Side-chain changes in a minibinder against a Chloroflexota histidine kinase domain

The binder covered a long surface formed by two target helices, with leucines, valines and alanines down the middle and charged residues along the edges. The target was a Chloroflexota protein containing a signal transduction histidine kinase subgroup 3 dimerisation and phosphoacceptor domain, and the sequence used may be just one domain of it. The binder was an 80-residue pair of helices joined by a loop.

Target sequence: MNLLQEIARQTAVAAHTVRLHRELRQTRQQLVTAQAEERRRVSRALGDGLGAQLAALLIQADTTRQNLQTNPDTAVAEIQSLKTGTRTAVQTVRALVQSLENGNR

Starting binder: DKEELMKILAKVILKILERMLDVIDPVEDKSKGGSKKAEDIMDELLPYMRVAVVLVKNLMKLEKEEEEEEEEEEEEEEEE

Co-folded model of the target and the binder:
Amino acid sequence: MNLLQEIARQTAVAAHTVRLHRELRQTRQQLVTAQAEERRRVSRALGDGLGAQLAALLIQADTTRQNLQTNPDTAVAEIQSLKTGTRTAVQTVRALVQSLENGNR
Amino acid sequence: DKEELMKILAKVILKILERMLDVIDPVEDKSKGGSKKAEDIMDELLPYMRVAVVLVKNLMKLEKEEEEEEEEEEEEEEEE
């Protein structure tokens, strides 16, 4: 084995090692990017749902406030619906906070 | 940083919603001629709900601004 063949072999190993490190780094970056995009997709879906839930709850609350004076039995039923809707909204926001924090964990 | 602001907004929204739940949760058991008590609870609840709606709209606006920034970056790359 001569010196030229050994230099060629060492060069090929070094080039392969550099290529593997670059590919590993690129794969890690692609995974990080994909996880961030999925987190944003989940957060957007939760935020859109939360907006609809709160808008509906606000309308229901205004209606319930008016019905307390004119239709008390209806208002009692509407208060139960507001309790359920408020609990659901709390769960949605807790999921949203967790989704946003998972980007840091 | 927009991501950190979104986390802060979500936590504030959560605190408001939990307060709303605390306000409304006990109402059911006191409905006997309690129209006045229910009115007081709804009057307390409505401001919290209005603030929560505004804060959620602001949160969604921040998410849209991030989407628009990504789209503008793609368009600039194509124009090069």

All structures and binding outcomes here were predicted by computer, not measured. Substituted residues belong to the binder, and their contact partners to the target.

Trial 1 made M49I and V56E in the binder's second helix, where M49 lay against target L57, L58 and A61, and V56 against L50 and L54. The pair was predicted to stabilize the complex and was carried forward. I49 kept L57 and L58, while E56 added G51 to valine's partners. Glutamate's longer stem may have covered the space over this glycine with its charge still in water, though either substitution could have supplied the gain.

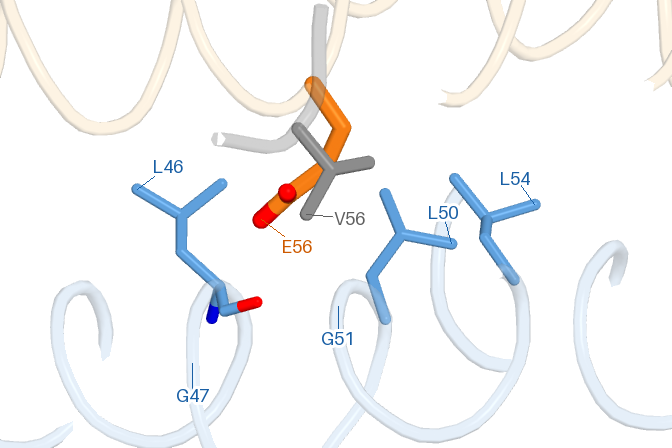
V56E, with the old side chain in gray, the new one in orange, and target L50, G51 and L54 in blue. These views use one predicted model apiece and draw its polar contacts as dashes; only those that persist from model to model count as bonds in the text.

Trial 2 combined E18K and M20K in the first helix with A52I in the second. E18 had formed a salt bridge with target R94, M20 had touched T86, and A52 had touched L54. The complex was predicted to be strongly destabilized, and the set was dropped. Neither lysine held a firm contact, I52 reached A89 and V90 as well as L54, and the binder shifted. Crowding at position 52 or a positive charge near R94 may have displaced it.

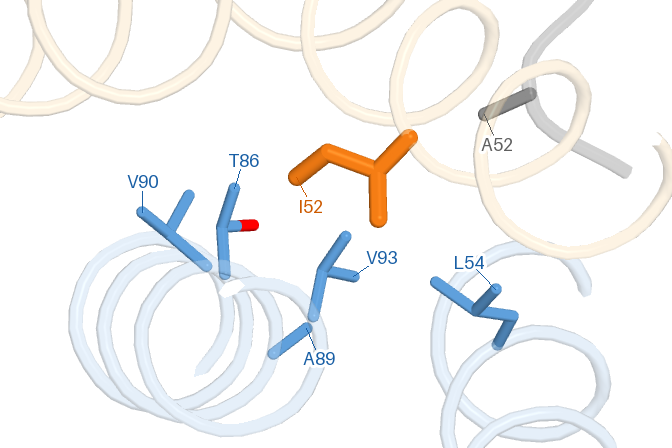
A52I among target L54, A89 and V90.

Trial 3 tested V53M and E67W in the second helix. V53 rested on target L54, and E67 had no steady partner. Predicted stability stayed about level, so neither was kept. M53 extended to L58 and W67 met R39, but losses elsewhere, including salt bridges to target D62 and R87, may have offset the added packing.

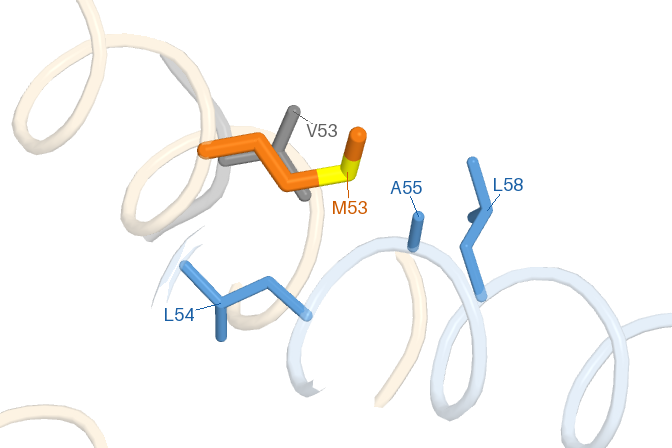
V53M beside target L54, A55 and L58.

Trial 4 introduced E39N and M60Q, also in the second helix. E39 had paired with target R65 and touched L68, while M60 lay over L46 and G47. The substitutions were predicted to make little difference and were set aside. N39 only grazed L68, and Q60 retained L46, suggesting that neither the salt bridge nor the methionine was essential.

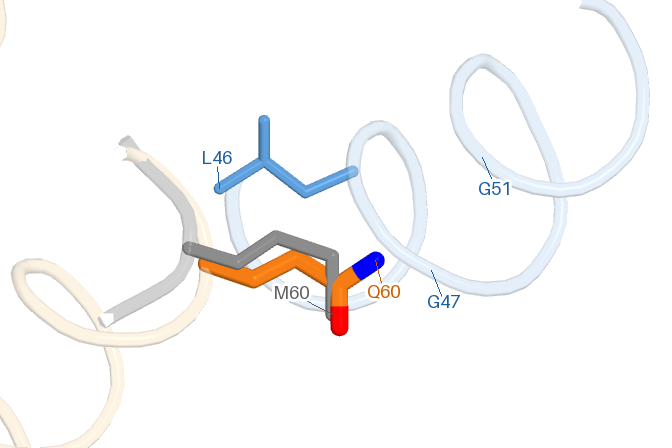
M60Q near target L46, G47 and G51.

Trial 5 paired M42Q with E66D. M42 sat between the target helices, among A61, T64, L68 and L82, and E66 formed a salt bridge with R39. This variant was predicted to destabilize the complex and was discarded. Q42 hydrogen-bonded to the backbone of A61 but lost L82, and D66 lost R39. Burying a polar amide in a largely nonpolar pocket was a plausible cost, although the shorter acid may have contributed.

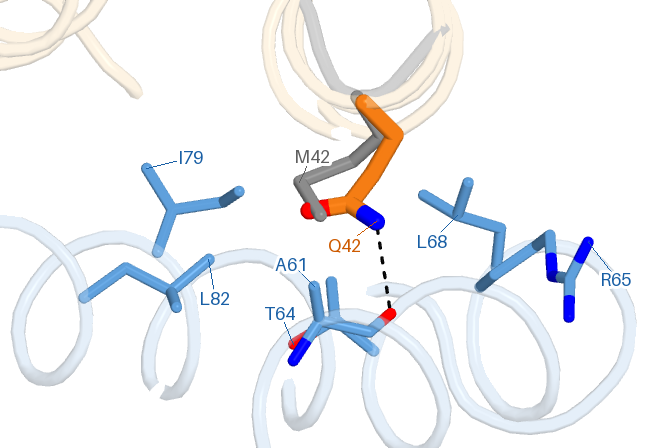
M42Q among target A61, T64, L68 and L82.

Trial 6 made E39D, D43M and I49V. Both original acids paired with target R65, and I49 touched L57 and L58. No appreciable change in stability was predicted, and the best design so far stood. Both salt bridges disappeared, while V49 kept the two leucines. Pairing with R65 thus seemed dispensable, and a smaller branched residue adequate at position 49.

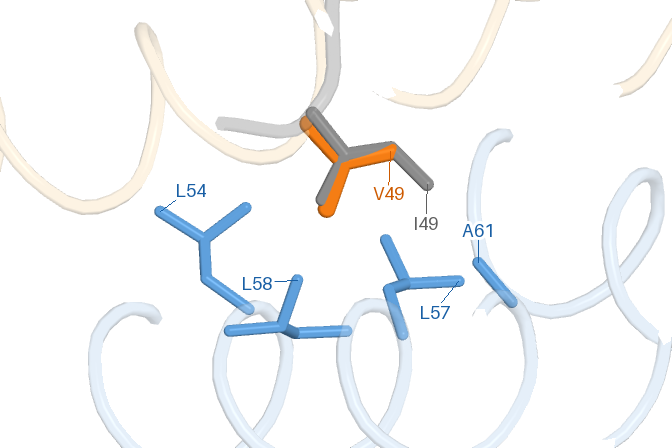
I49V against target L57 and L58.

Trial 7 combined E18D with the loop substitution D25Q, at residues that formed salt bridges with target R94 and R87, respectively. The complex was predicted to be about as stable as before, and neither was retained. D18 only brushed V90 and R94, and Q25 hydrogen-bonded to K83. Losing the R94 bridge was therefore unlikely to explain trial 2 by itself.

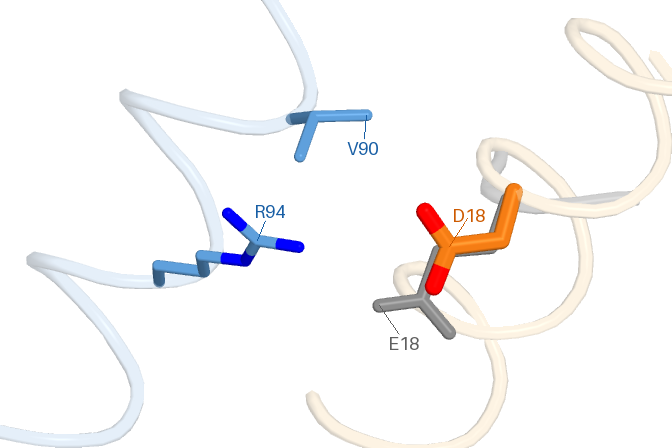
E18D near target V90 and R94.

Trial 8 brought together I13F, M60K and E77K. I13, in the first helix, contacted target L50 and V93, M60 covered L46 and G47, and E77 paired with R28. A large destabilization was predicted, and all three were dropped. F13 added L54, K60 traded its packing for a salt bridge to D48, and K77 scarcely reached R28. The bulky ring, the lost nonpolar cover or repulsion from R28 could each have been responsible.

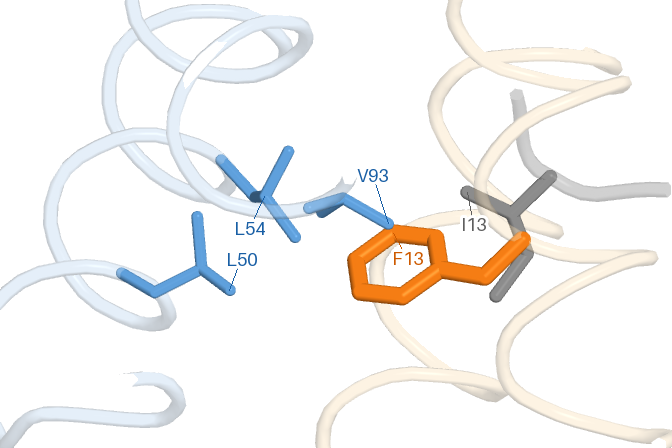
I13F beside target L50, L54 and V93.

Trial 9 made K7I, S35I and E63Y. K7, early in the first helix, lay on target L100. In the second helix, S35 grazed L68, and E63 touched R39, V42 and L46. Together they were predicted to stabilize the complex, and they joined M49I and V56E in the best design so far. I7 contacted L100 and E101, I35 reached P72, and Y63 lay across V42, S43 and L46 while hydrogen-bonding to the backbone of R39. More nonpolar cover at both ends of the interface probably helped, but no single substitution could be credited.

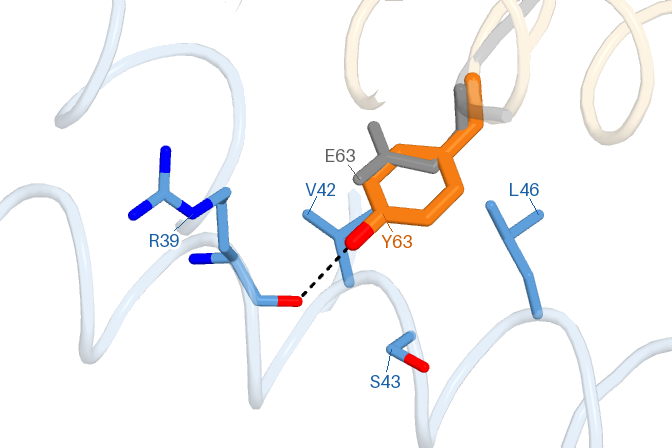
E63Y with target R39, V42, S43 and L46.

Trial 10 tested E28Q, E39L and E56Q. E28, in the loop, had no steady partner. E39 now touched target R65 and L68 and hydrogen-bonded to Q69, and E56 covered L50, G51 and L54. The predicted effect was roughly neutral, and none was adopted. Q28 stayed free, L39 rested on L68 and Q69, and Q56 kept glutamate's contacts while hydrogen-bonding to the backbone of L46. Position 56 apparently did not need a charge.

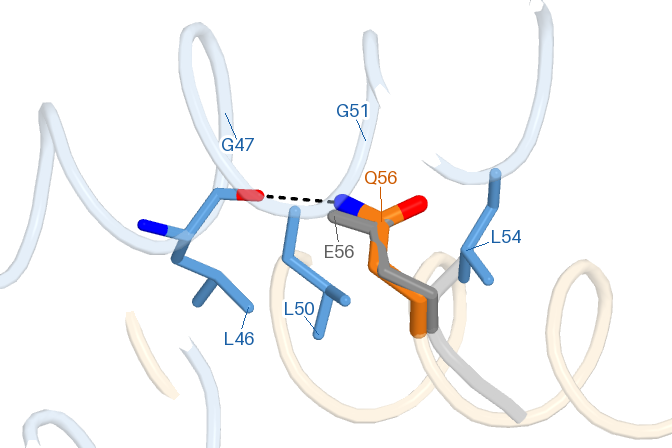
E56Q with target L46, L50, G51 and L54.

Trial 11 repeated E28Q and E56Q alongside L46M. The binder's L46 lay against target A61, D62 and R65. Predicted stability hardly moved, and the set was not kept. M46 held only A61, and Q56 again made its backbone hydrogen bond, so small losses and gains may have cancelled.

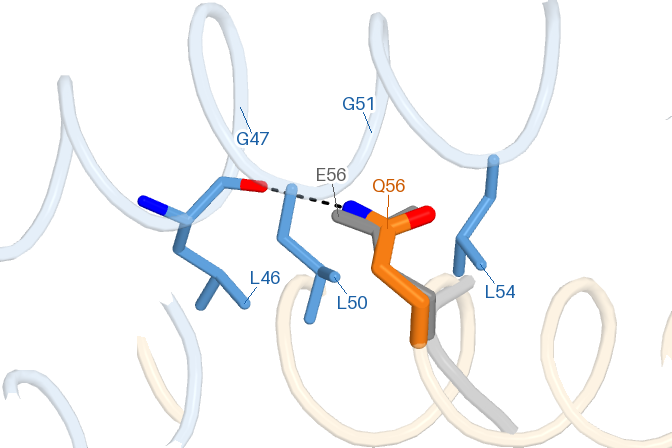
E56Q beside target L50, G51 and L54.

Trial 12 made D43E, E56I and L59F along the second helix. D43 paired with target R65, E56 covered L50, G51 and L54, and L59 touched target L46. The combination was predicted to destabilize the complex greatly and was discarded. E43 lost the salt bridge, I56 kept the same partners, and F59 moved onto L96 and L100. Since trial 6 had tolerated losing that bridge, branching at 56 or bulk at 59 seemed likelier causes, though the contacts gave no clear explanation.

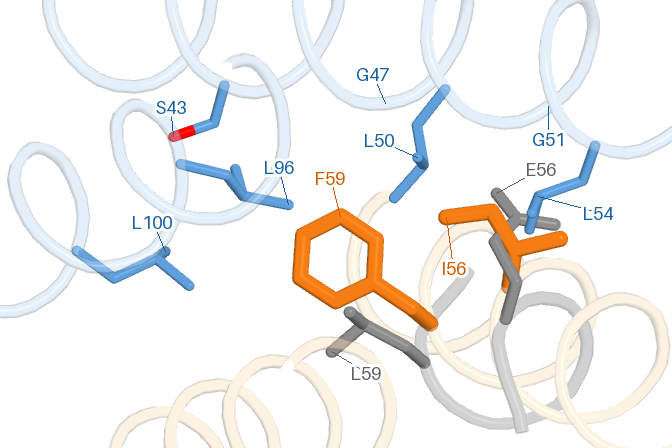
E56I and L59F with target L50, G51, L54, L96 and L100.

Trial 13 applied only E28Q and L46M, changing the free loop glutamate and the leucine against target A61, D62 and R65. The pair was predicted to leave stability essentially unchanged and was set aside. M46 again touched only A61, so its reduced packing appeared tolerable even without binder Q56.

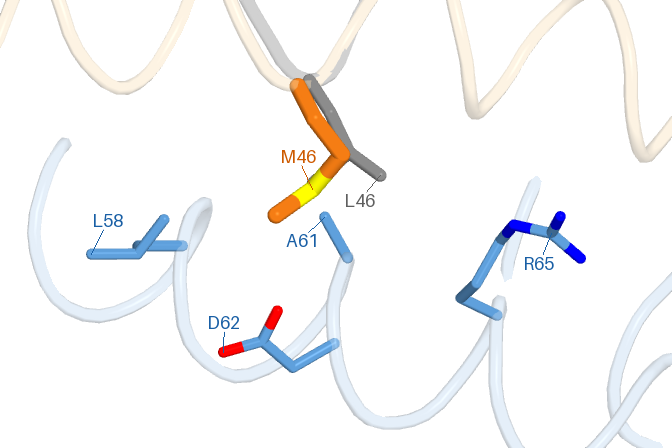
L46M near target A61, D62 and R65.

Trial 14 combined L46M and E56Q, at the sites facing target A61 and G51, with E75G in the acidic tail, where E75 had no lasting contact. The prediction again showed little change, and none was kept. M46 touched A61 and R65, Q56 bonded to the target backbone, and G75 remained free, consistent with modest changes at tolerant sites.

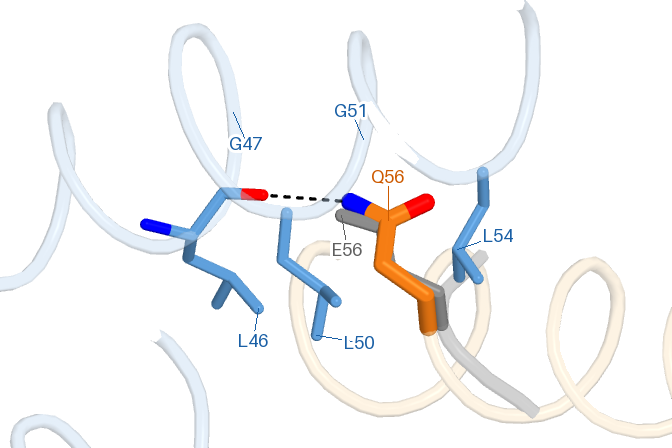
E56Q near target L46, G47, L50 and G51.

Trial 15 tested E3S and M42I. E3 skimmed target G103 and N104, and M42 contacted A61, T64, R65 and L82. Predicted stability was similar, so the best design so far remained. S3 grazed N104, while I42 kept T64 and R65 and exchanged the others for I79. Taken with trial 5, this suggested that nonpolar character mattered more than exact shape at position 42.

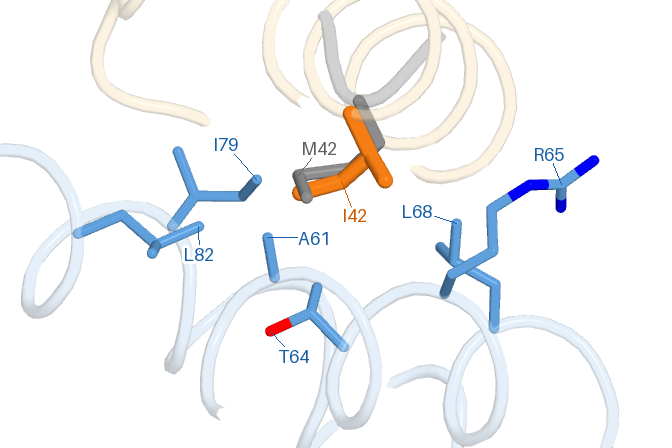
M42I among target T64, R65, I79 and L82.

Trial 16 made A10F, L21D and L59K. In the first helix, A10 lightly touched target V93, V97 and L100, and L21 lay on T86, R87 and V90. L59 rested on target L46. These substitutions were predicted to destabilize the complex and were dropped. F10 reached L50, L96 and L100, D21 formed salt bridges with K83 and R87 but lost T86 and V90, and K59 left target L46. The new charge pairs probably did not repay the lost leucine packing, although crowding by F10 was also possible.

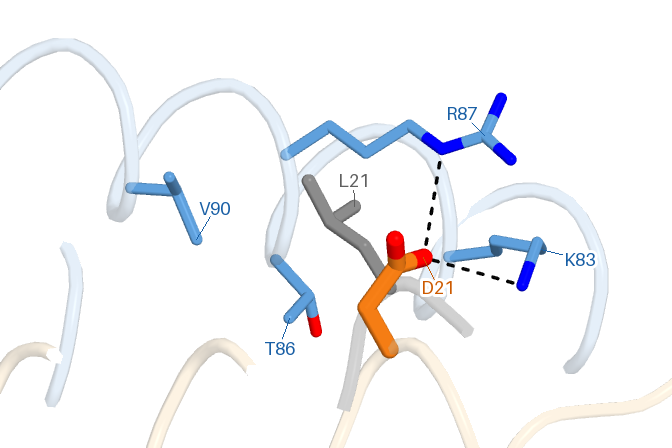
L21D beside target K83, T86, R87 and V90.

The best design overall came from trial 9. It carried K7I, S35I, M49I, V56E and E63Y, had a confidently modelled interface, and was predicted to form a more stable complex than the starting binder.

Final binder: DKEELMIILAKVILKILERMLDVIDPVEDKSKGGIKKAEDIMDELLPYIRVAVVLEKNLMKLYKEEEEEEEEEEEEEEEE

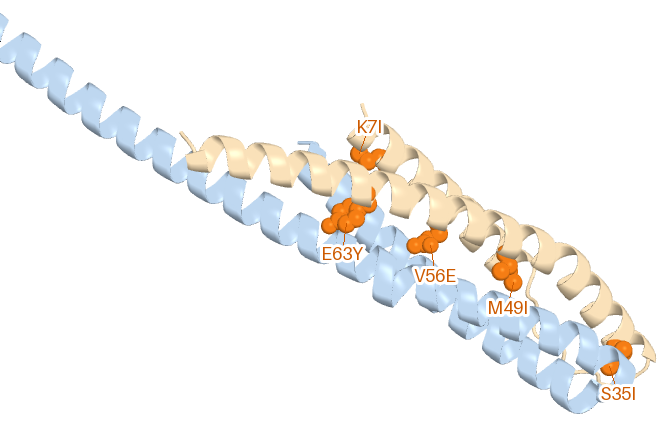
The whole final complex, with the target in pale blue, the binder in pale orange and the side chains that differ from the start as orange spheres.

The predictions favored a binder with medium-sized nonpolar side chains along the middle of the interface: I13, L14, L17, M20 and L21 on its first helix, and on its second, methionine or isoleucine at 42, leucine or methionine at 46, isoleucine or valine at 49, and leucine at 59. They also favored a small residue at 52, glutamate or glutamine at 56 over target G51, and, as a group, isoleucines at 7 and 35 with tyrosine at 63. Edge salt bridges from binder positions 18, 25, 39 and 43 appeared expendable. The changes to avoid, each seen only in combination, were added bulk at 10, 13, 52 or 59, isoleucine at 56, polar or charged replacements at 20, 21, 42 or 59, and lysine at 18, 60 or 77.